# Substitutions in a nanobody directed at a LytR/AlgR family response regulator

Target, a LytR/AlgR family response regulator transcription factor from Alteromonadales: MREVELKTITLKGDNKNDEINAAPHHILFIKSSDNYCEITIQEGASTSRKLLRVSLSGLLKQLPEKTIILRCHRSYAVNLQNIQHYSGNAGGLQLSLHTIDIKIPVSRSYVKVIKDALSLIPKSC

Starting binder, a 121-residue nanobody (VHH): QVQLVESGGGLVQPGGSLRLSCAASGISLALVRAGWYRQAPGKQRELVARSTRTGNTYYADSVKGRFTISRDNDKSTVYLQMNSLKPEDTAVYYCNILGFFFSNPRAGESWGQGTQVTVSS

Predicted structure:
């Protein structure tokens, strides 16, 4: 477990000097809009939101492969470690997070992969 | 429970092309690193191509520009398109996947049975 200890990484946008620093396991979810991503990050008892001009796919490629942040919608990716519960069916889900009162949508094409991933994550880990 | 089945190997002339397929069952490909390895007689198994879960690819120098790894997560299949084949590409080709969401990465590794590729005039 020592190799996964907190490491801040630099996430870069499409433009020069457009970058942010974040520890991947502190990211709660990512919402893309137009040509930018809004990254919601847990910072102690509160959260912050950082903007980066980059596609969701481009941002996800920069994350460590071991990070359990998955795309769940055309416009969302979520950190599965923060999921409290979910509701819905094969046509779509709504995910609830432990630390923030926001519902994250899972579109139909992502339902199976999100459910499979949640079934594989160790509890209390 | 995870099973990998390769297909598409065979005999081909130098300069020819083959497309290998690896059908995966028992896990979503979106959750794994996927790759192709090869082993020629008398040699160690070597990495040929890798596709990370997050969409990055890697190729051995000996195949760059000639081989392309791809995947179709909806069909649970990993592909290796091999163009401009040379006699030195002759080997058994193996599909490999490795999951990264498990606390024990070794428990998440799976290999196929291999498919023979022979490049000969």
């Amino acid at each position: 477990m020592r190799e996964v200890e907190l490491k801040t990484i630099t996430l870069k946008g499409d433009n020069k000097n457009d970058e942010i620093n974040a520890a991947p396991h502190h990211i709660l979810f990512i919402k893309s809009s137009d040509n930018y991503c809004e990254i919601t990050i847990q910072e102690g008892a509160s959260t912050s939101r950082k903007l980066l001009r980059v596609s969701l796919s481009g941002l996800l490629k920069q994350l460590p492969e071991k990070t359990i942040i998955l795309r769940c919608h055309r416009s969302y990716a979520v950190n599965l470690q923060n999921i409290q519960h979910y509701s819905g069916n094969a046509g779509g889900l709504q995910l609830s997070l432990h630390t923030i009162d926001i519902k994250i949508p899972v579109s139909r094409s992502y339902v199976k992969v999100i459910k499979d991933a949640l079934s594989l994550i160790p509890k209390s880990c | 429970q995870v099973q990998l089945v390769e297909s598409g190997g065979g005999l081909v002339q130098p300069g020819g092309s083959l497309r290998l397929s690896c059908a995966a069952s028992g896990i979503s490909l979106a959750l794994v690193r996927a790759g192709w390895y090869r082993q020629a007689p008398g040699k160690q198994r070597e990495l040929v191509a890798r596709s990370t879960r997050t969409g990055n690819t890697y190729y051995a120098d000996s195949v760059k520009g000639r081989f392309t790894i791809s995947r179709d997560n909806d069909k649970s299949t990993v592909y290796l398109q091999m163009n401009s084949l040379k006699p030195e590409d002759t080997a058994v080709y193996y599909c490999n996947i490795l999951g990264f969401f498990f606390s024990n990465p070794r428990a998440g590794e799976s290999w196929g049975q291999g498919t023979q590729v022979t490049v000969s005039s």

The site on the target comprises a loop from Leu63 to Ile68, the helical residues Leu60 and Lys61 before it, the strand residues Ile69 and Leu70 after it, and a helix bearing Val113, Asp116, Ala117 and Leu120. Every binding outcome here, like every structure, is computed rather than measured.

Residues are numbered sequentially along each chain, not by an antibody scheme. All substitutions are in the binder, and each variant is built on and compared with the parent, the best design up to that point.

## CDR3 and the helix-facing part of CDR1

With F100G, the binder may well bind the target less avidly, according to the prediction. In the parent, Phe100 of CDR3 lies against target Glu65 and Lys66, whereas the variant cannot be placed on the target with confidence. Glycine removes the side chain and frees the backbone, and either effect could contribute. Phe100 stays.

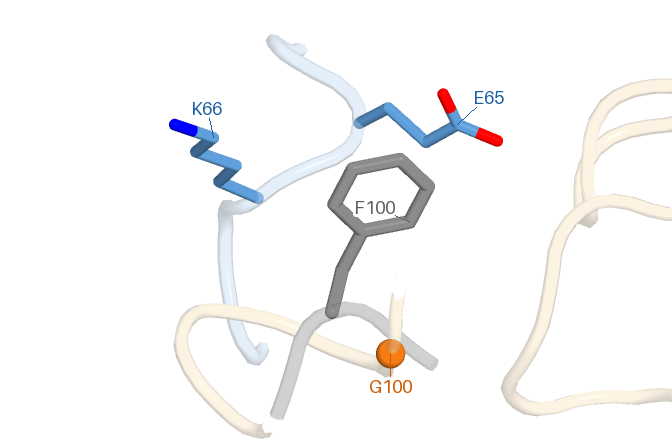
F100G, with the variant laid onto the parent's pose, showing the old side chain in gray, the new residue in orange and target Glu65 and Lys66 in blue. In every panel, a dashed line is a polar contact in that particular model; the text goes by what most predictions agree on, which may be fewer bonds.

S28T is predicted to render the binder more potent than the parent at binding the target. Ser28 of CDR1 forms a hydrogen bond with target Asp116. Threonine keeps that bond and also rests against Val113 and Asp116, so its extra methyl group probably adds packing without sacrificing the hydroxyl. This variant becomes the parent.

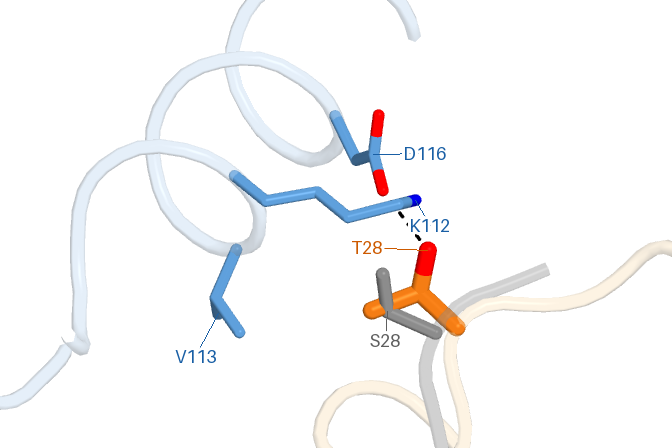
S28T beside target Lys112, Val113 and Asp116.

In the F100S variant, binding is expected to decrease relative to the parent. In this parent's model Phe100 leans on target Leu120, while serine finds no lasting contact. A small polar side chain seems unable to replace the nonpolar surface of the ring, and Phe100 is retained.

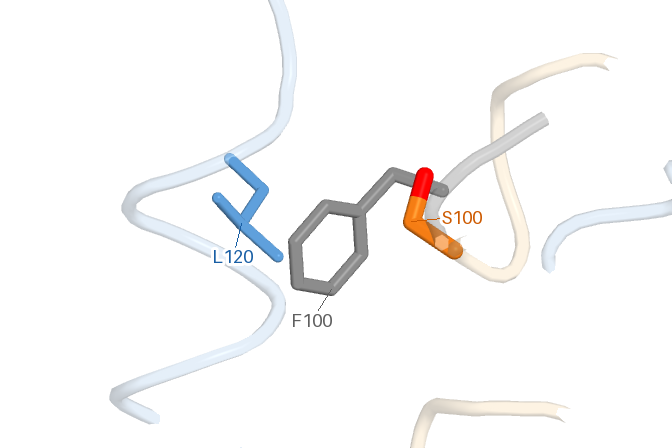
F100S and target Leu120.

L31A merits attention because it greatly impairs predicted binding. Leu31 of CDR1 sits in a largely hydrophobic patch formed by target Leu70, Val113, Asp116 and Ala117. The alanine variant has no reliable bound arrangement, which suggests that a lone methyl group is too small to anchor the loop there. The parent is unchanged.

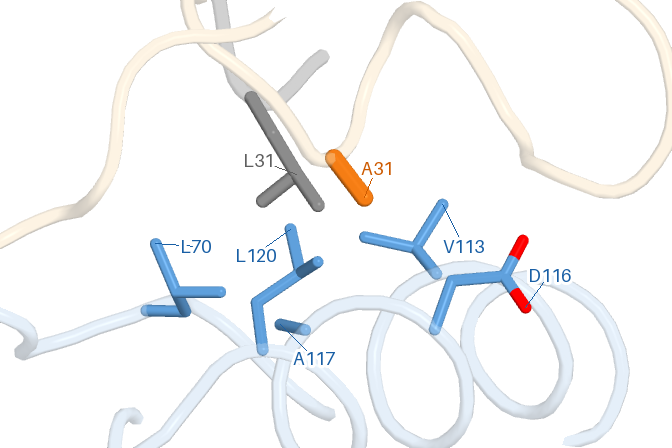
L31A among target Leu70, Val113, Asp116, Ala117 and Leu120.

For L31M+T54A, the predicted direction of binding is steeply downward. Met31 keeps target Leu70 and Ala117 and reaches Ile68, but leaves Val113 and Asp116. Binder Thr28 also loses its hydrogen bond to Asp116, and binder Ala30 its contact with Val113. In CDR2, Ala54 settles against target Leu60 and Lys61, which Thr54 only grazes. A loosened hold of CDR1 on the helix is a plausible cause, although neither substitution is tested alone. Neither is kept.

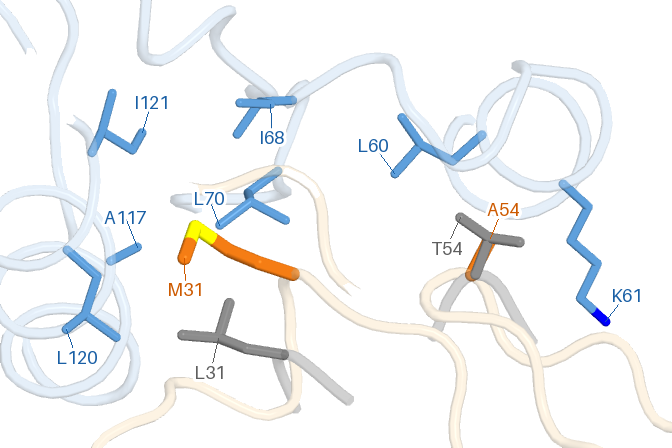
L31M+T54A with target Leu60, Lys61, Ile68, Leu70, Ala117, Leu120 and Ile121.

## Polar contacts around target Glu65 and Lys61

With R53G, the binder is predicted to bind the target far less avidly. Arg53 of CDR2 hydrogen-bonds to the backbone of target Glu65 and Thr67, and its own backbone also bonds to Glu65. The glycine variant yields no dependable model of the complex, possibly because the side-chain bonds help position CDR2 on the target loop. Arg53 stays.

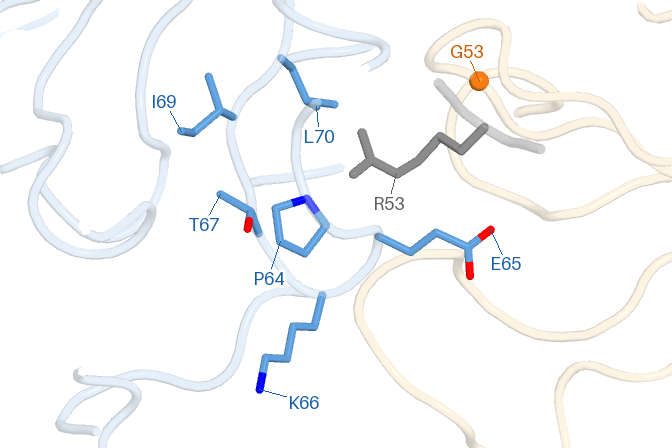
R53G beside target Pro64 to Thr67, Ile69 and Leu70.

R33H may leave the binder less potent than the parent in modelled binding. Arg33 of CDR1 lies against target Glu65 and forms a salt bridge with it. Histidine, which is shorter and mostly uncharged at neutral pH, keeps the contact without the bridge. The missing charge pair is the likely cost, and the variant is set aside.

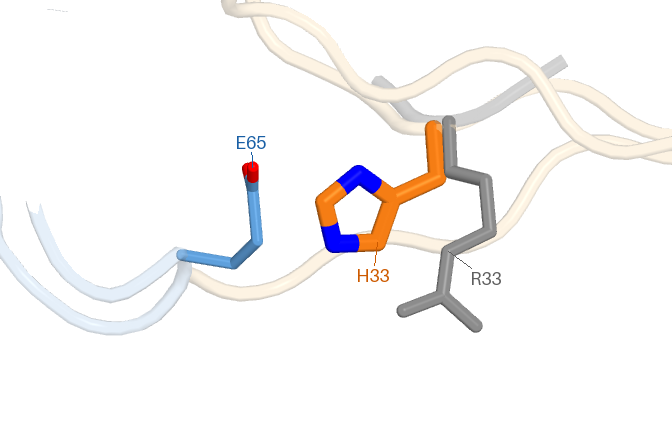
R33H facing target Glu65.

Once R53F is introduced, binding is expected to fall far below that of the parent. Phe53 meets target Leu70, but the hydrogen bonds to Glu65 and Thr67 disappear. Together with the glycine result, this suggests that position 53 needs a side chain able to donate hydrogen bonds, for which hydrophobic bulk is no substitute. The parent stands.

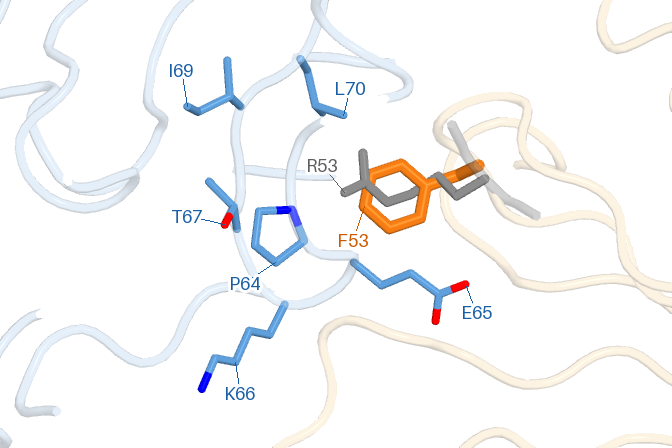
R53F with target Pro64 to Thr67, Ile69 and Leu70.

N56Y is of interest because it weakens predicted binding. Asn56 of CDR2 rests on target Lys61 and hydrogen-bonds to its backbone, whereas tyrosine only brushes that residue. The compact amide appears to suit a spacing that the long phenol cannot match, and Asn56 is retained.

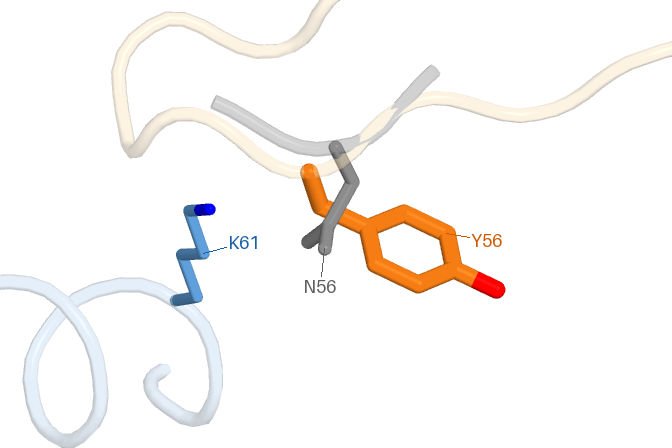
N56Y next to target Lys61.

## CDR3 and CDR1 against the helix and loop

For F100V, predicted binding shows essentially no shift in either direction. The contact of Phe100 with target Leu120 gives way to one between Val100 and target Glu65. Since glycine and serine both fare worse than phenylalanine, the position seems to need some nonpolar bulk, though not necessarily a ring. The parent keeps Phe100.

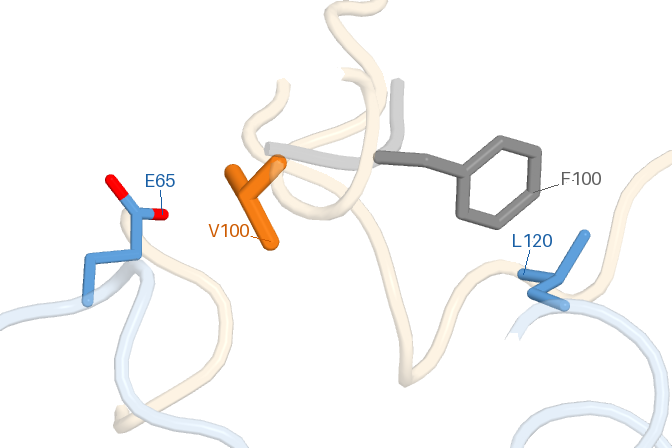
F100V with target Glu65 and Leu120.

With L31F, the modelled binder holds the target much less avidly. Phe31 contacts the same target residues as leucine and adds Leu120, while binder Thr28 loses its packing against Asp116. These changes hardly explain so large a drop, although the larger ring may disturb the seating of CDR1. Leu31 stays.

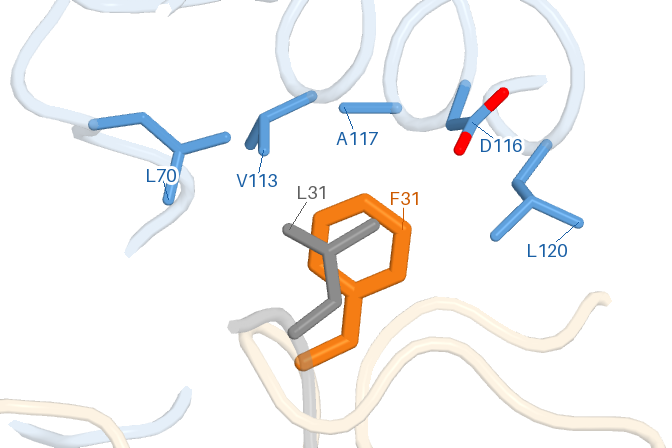
L31F among target Leu70, Val113, Asp116, Ala117 and Leu120.

R33W is predicted to render the binder far less potent than the parent at binding the target. Trp33 still lies against target Glu65, with a hydrogen bond in place of the salt bridge. Glu65 also gains hydrogen bonds from binder Thr52 and Thr54 and a salt bridge from binder Arg53, so the contacts alone do not account for the size of the loss. As with histidine, the result points to a need for positive charge at position 33 itself. The variant is not kept.

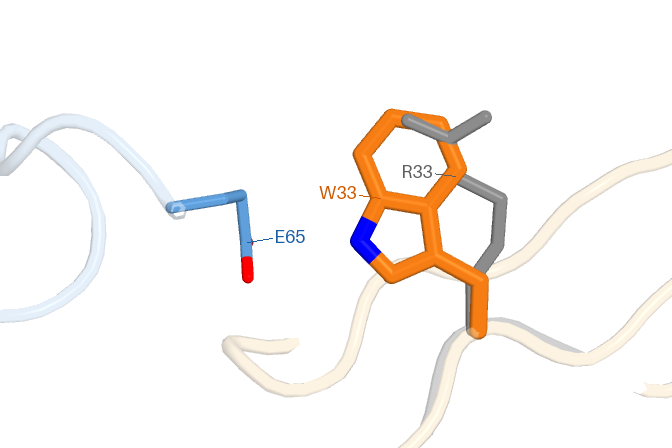
R33W facing target Glu65.

## CDR2 and the neighboring binder loops

In the T54Y variant, binding is expected to increase relative to the parent. Where Thr54 only skims target Leu60 and Lys61, Tyr54 packs against both, extends to Leu63 and hydrogen-bonds to the backbone of Ile69. The ring probably covers nonpolar surface that threonine cannot reach, while carrying a hydroxyl to a polar partner. This variant becomes the parent.

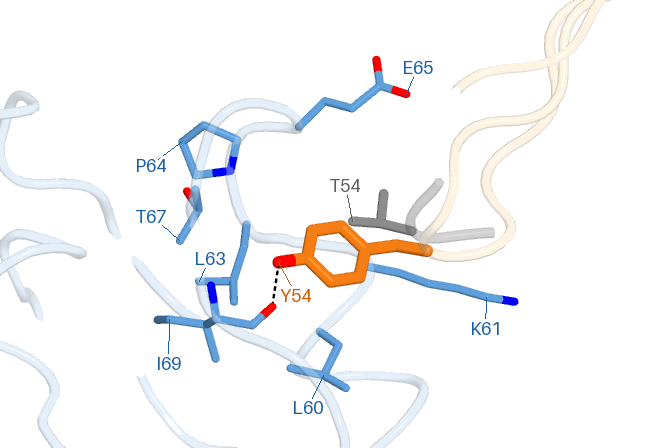
T54Y with target Leu60, Lys61, Leu63, Pro64, Glu65, Thr67 and Ile69.

L31M+G55A deserves a look because it severely impairs predicted binding. Met31 keeps target Asp116 and Ala117 but loses Leu70 and Val113. In CDR2, Ala55 makes only marginal contact with target Lys61, as glycine does. Methionine is the likelier cause, since both variants containing it lose contacts made by Leu31, but an effect of alanine on the CDR2 backbone cannot be excluded. Both substitutions are dropped.

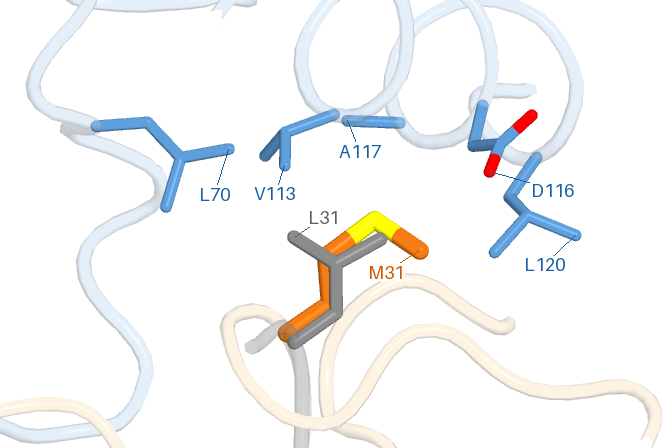
The L31M substitution with target Leu70, Val113, Asp116, Ala117 and Leu120.

For R53K+A107D, the predicted direction of binding is upward. Lys53 preserves the hydrogen bonds of arginine to the backbone of target Glu65 and Thr67 and adds packing against Leu70. Position 107 in CDR3 has no persistent target contact as either alanine or aspartate. Lysine may help by combining a donor group with a nonpolar stem, but the gain cannot be assigned to either substitution alone. Both pass into the new parent.

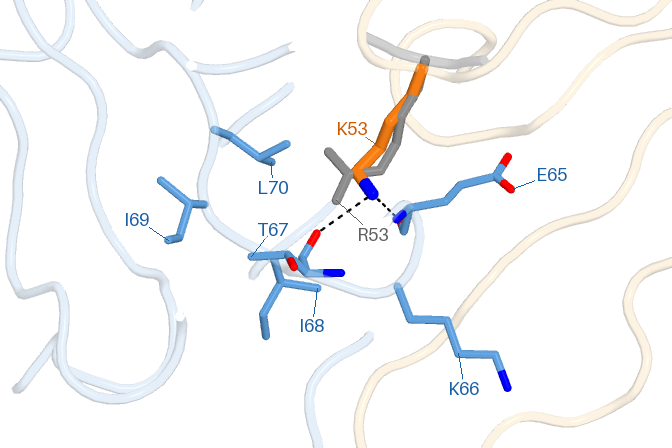
The R53K substitution beside target Glu65 to Leu70.

With S103P, the binder is expected to bind the target about as well as before. Ser103 of CDR3 has only a glancing contact with target Arg2, and proline has no consistent one. The position apparently contributes little to the interface, and the parent keeps serine.

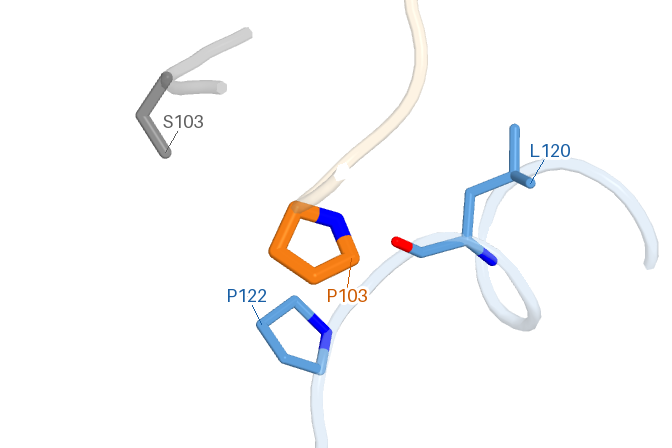
S103P, with the parent laid onto the variant's pose, shown with target Leu120 and Pro122.

## The assembled interface

The best design overall carries S28T+R53K+T54Y+A107D. Its predicted binding is far better than that of the starting nanobody, and its interface is modelled with confidence.

Final binder: QVQLVESGGGLVQPGGSLRLSCAASGITLALVRAGWYRQAPGKQRELVARSTKYGNTYYADSVKGRFTISRDNDKSTVYLQMNSLKPEDTAVYYCNILGFFFSNPRDGESWGQGTQVTVSS

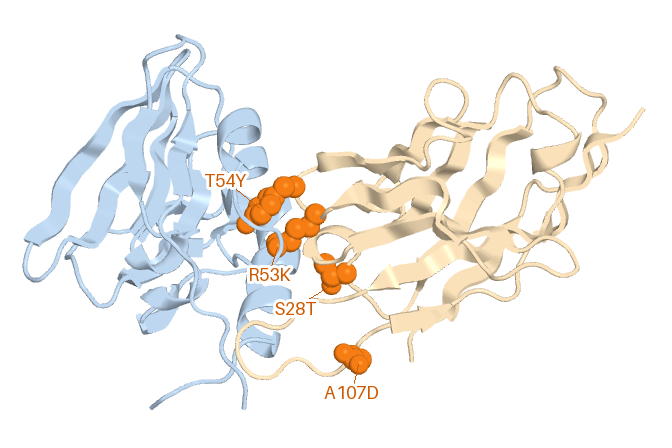
The whole final complex, with the target in pale blue, the binder in pale orange and the side chains that differ from the start as orange spheres.

At the target helix and adjacent Leu70, the predictions favor leucine at binder position 31, supported by a threonine at 28 that both bonds to Asp116 and touches Val113. At the target loop, they favor arginine at 33 to pair with Glu65, and a long hydrogen-bond donor at 53, lysine in the best design, to engage the backbone of Glu65 and Thr67. Near target Leu60, Lys61 and Leu63, they favor tyrosine at 54 and asparagine at 56, each combining packing with hydrogen bonding to the target backbone. Binder position 100 does about equally well with phenylalanine or valine, and 103 tolerates proline.

The predictions argue against alanine, phenylalanine and probably methionine at 31, aromatic replacements for the charge at 33, loss of the donor at 53, tyrosine at 56, and glycine or serine at 100. Added contacts alone do not ensure better predicted binding: this site appears to reward new packing when the existing hydrogen bonds, the salt bridge and the fit of CDR1 are preserved.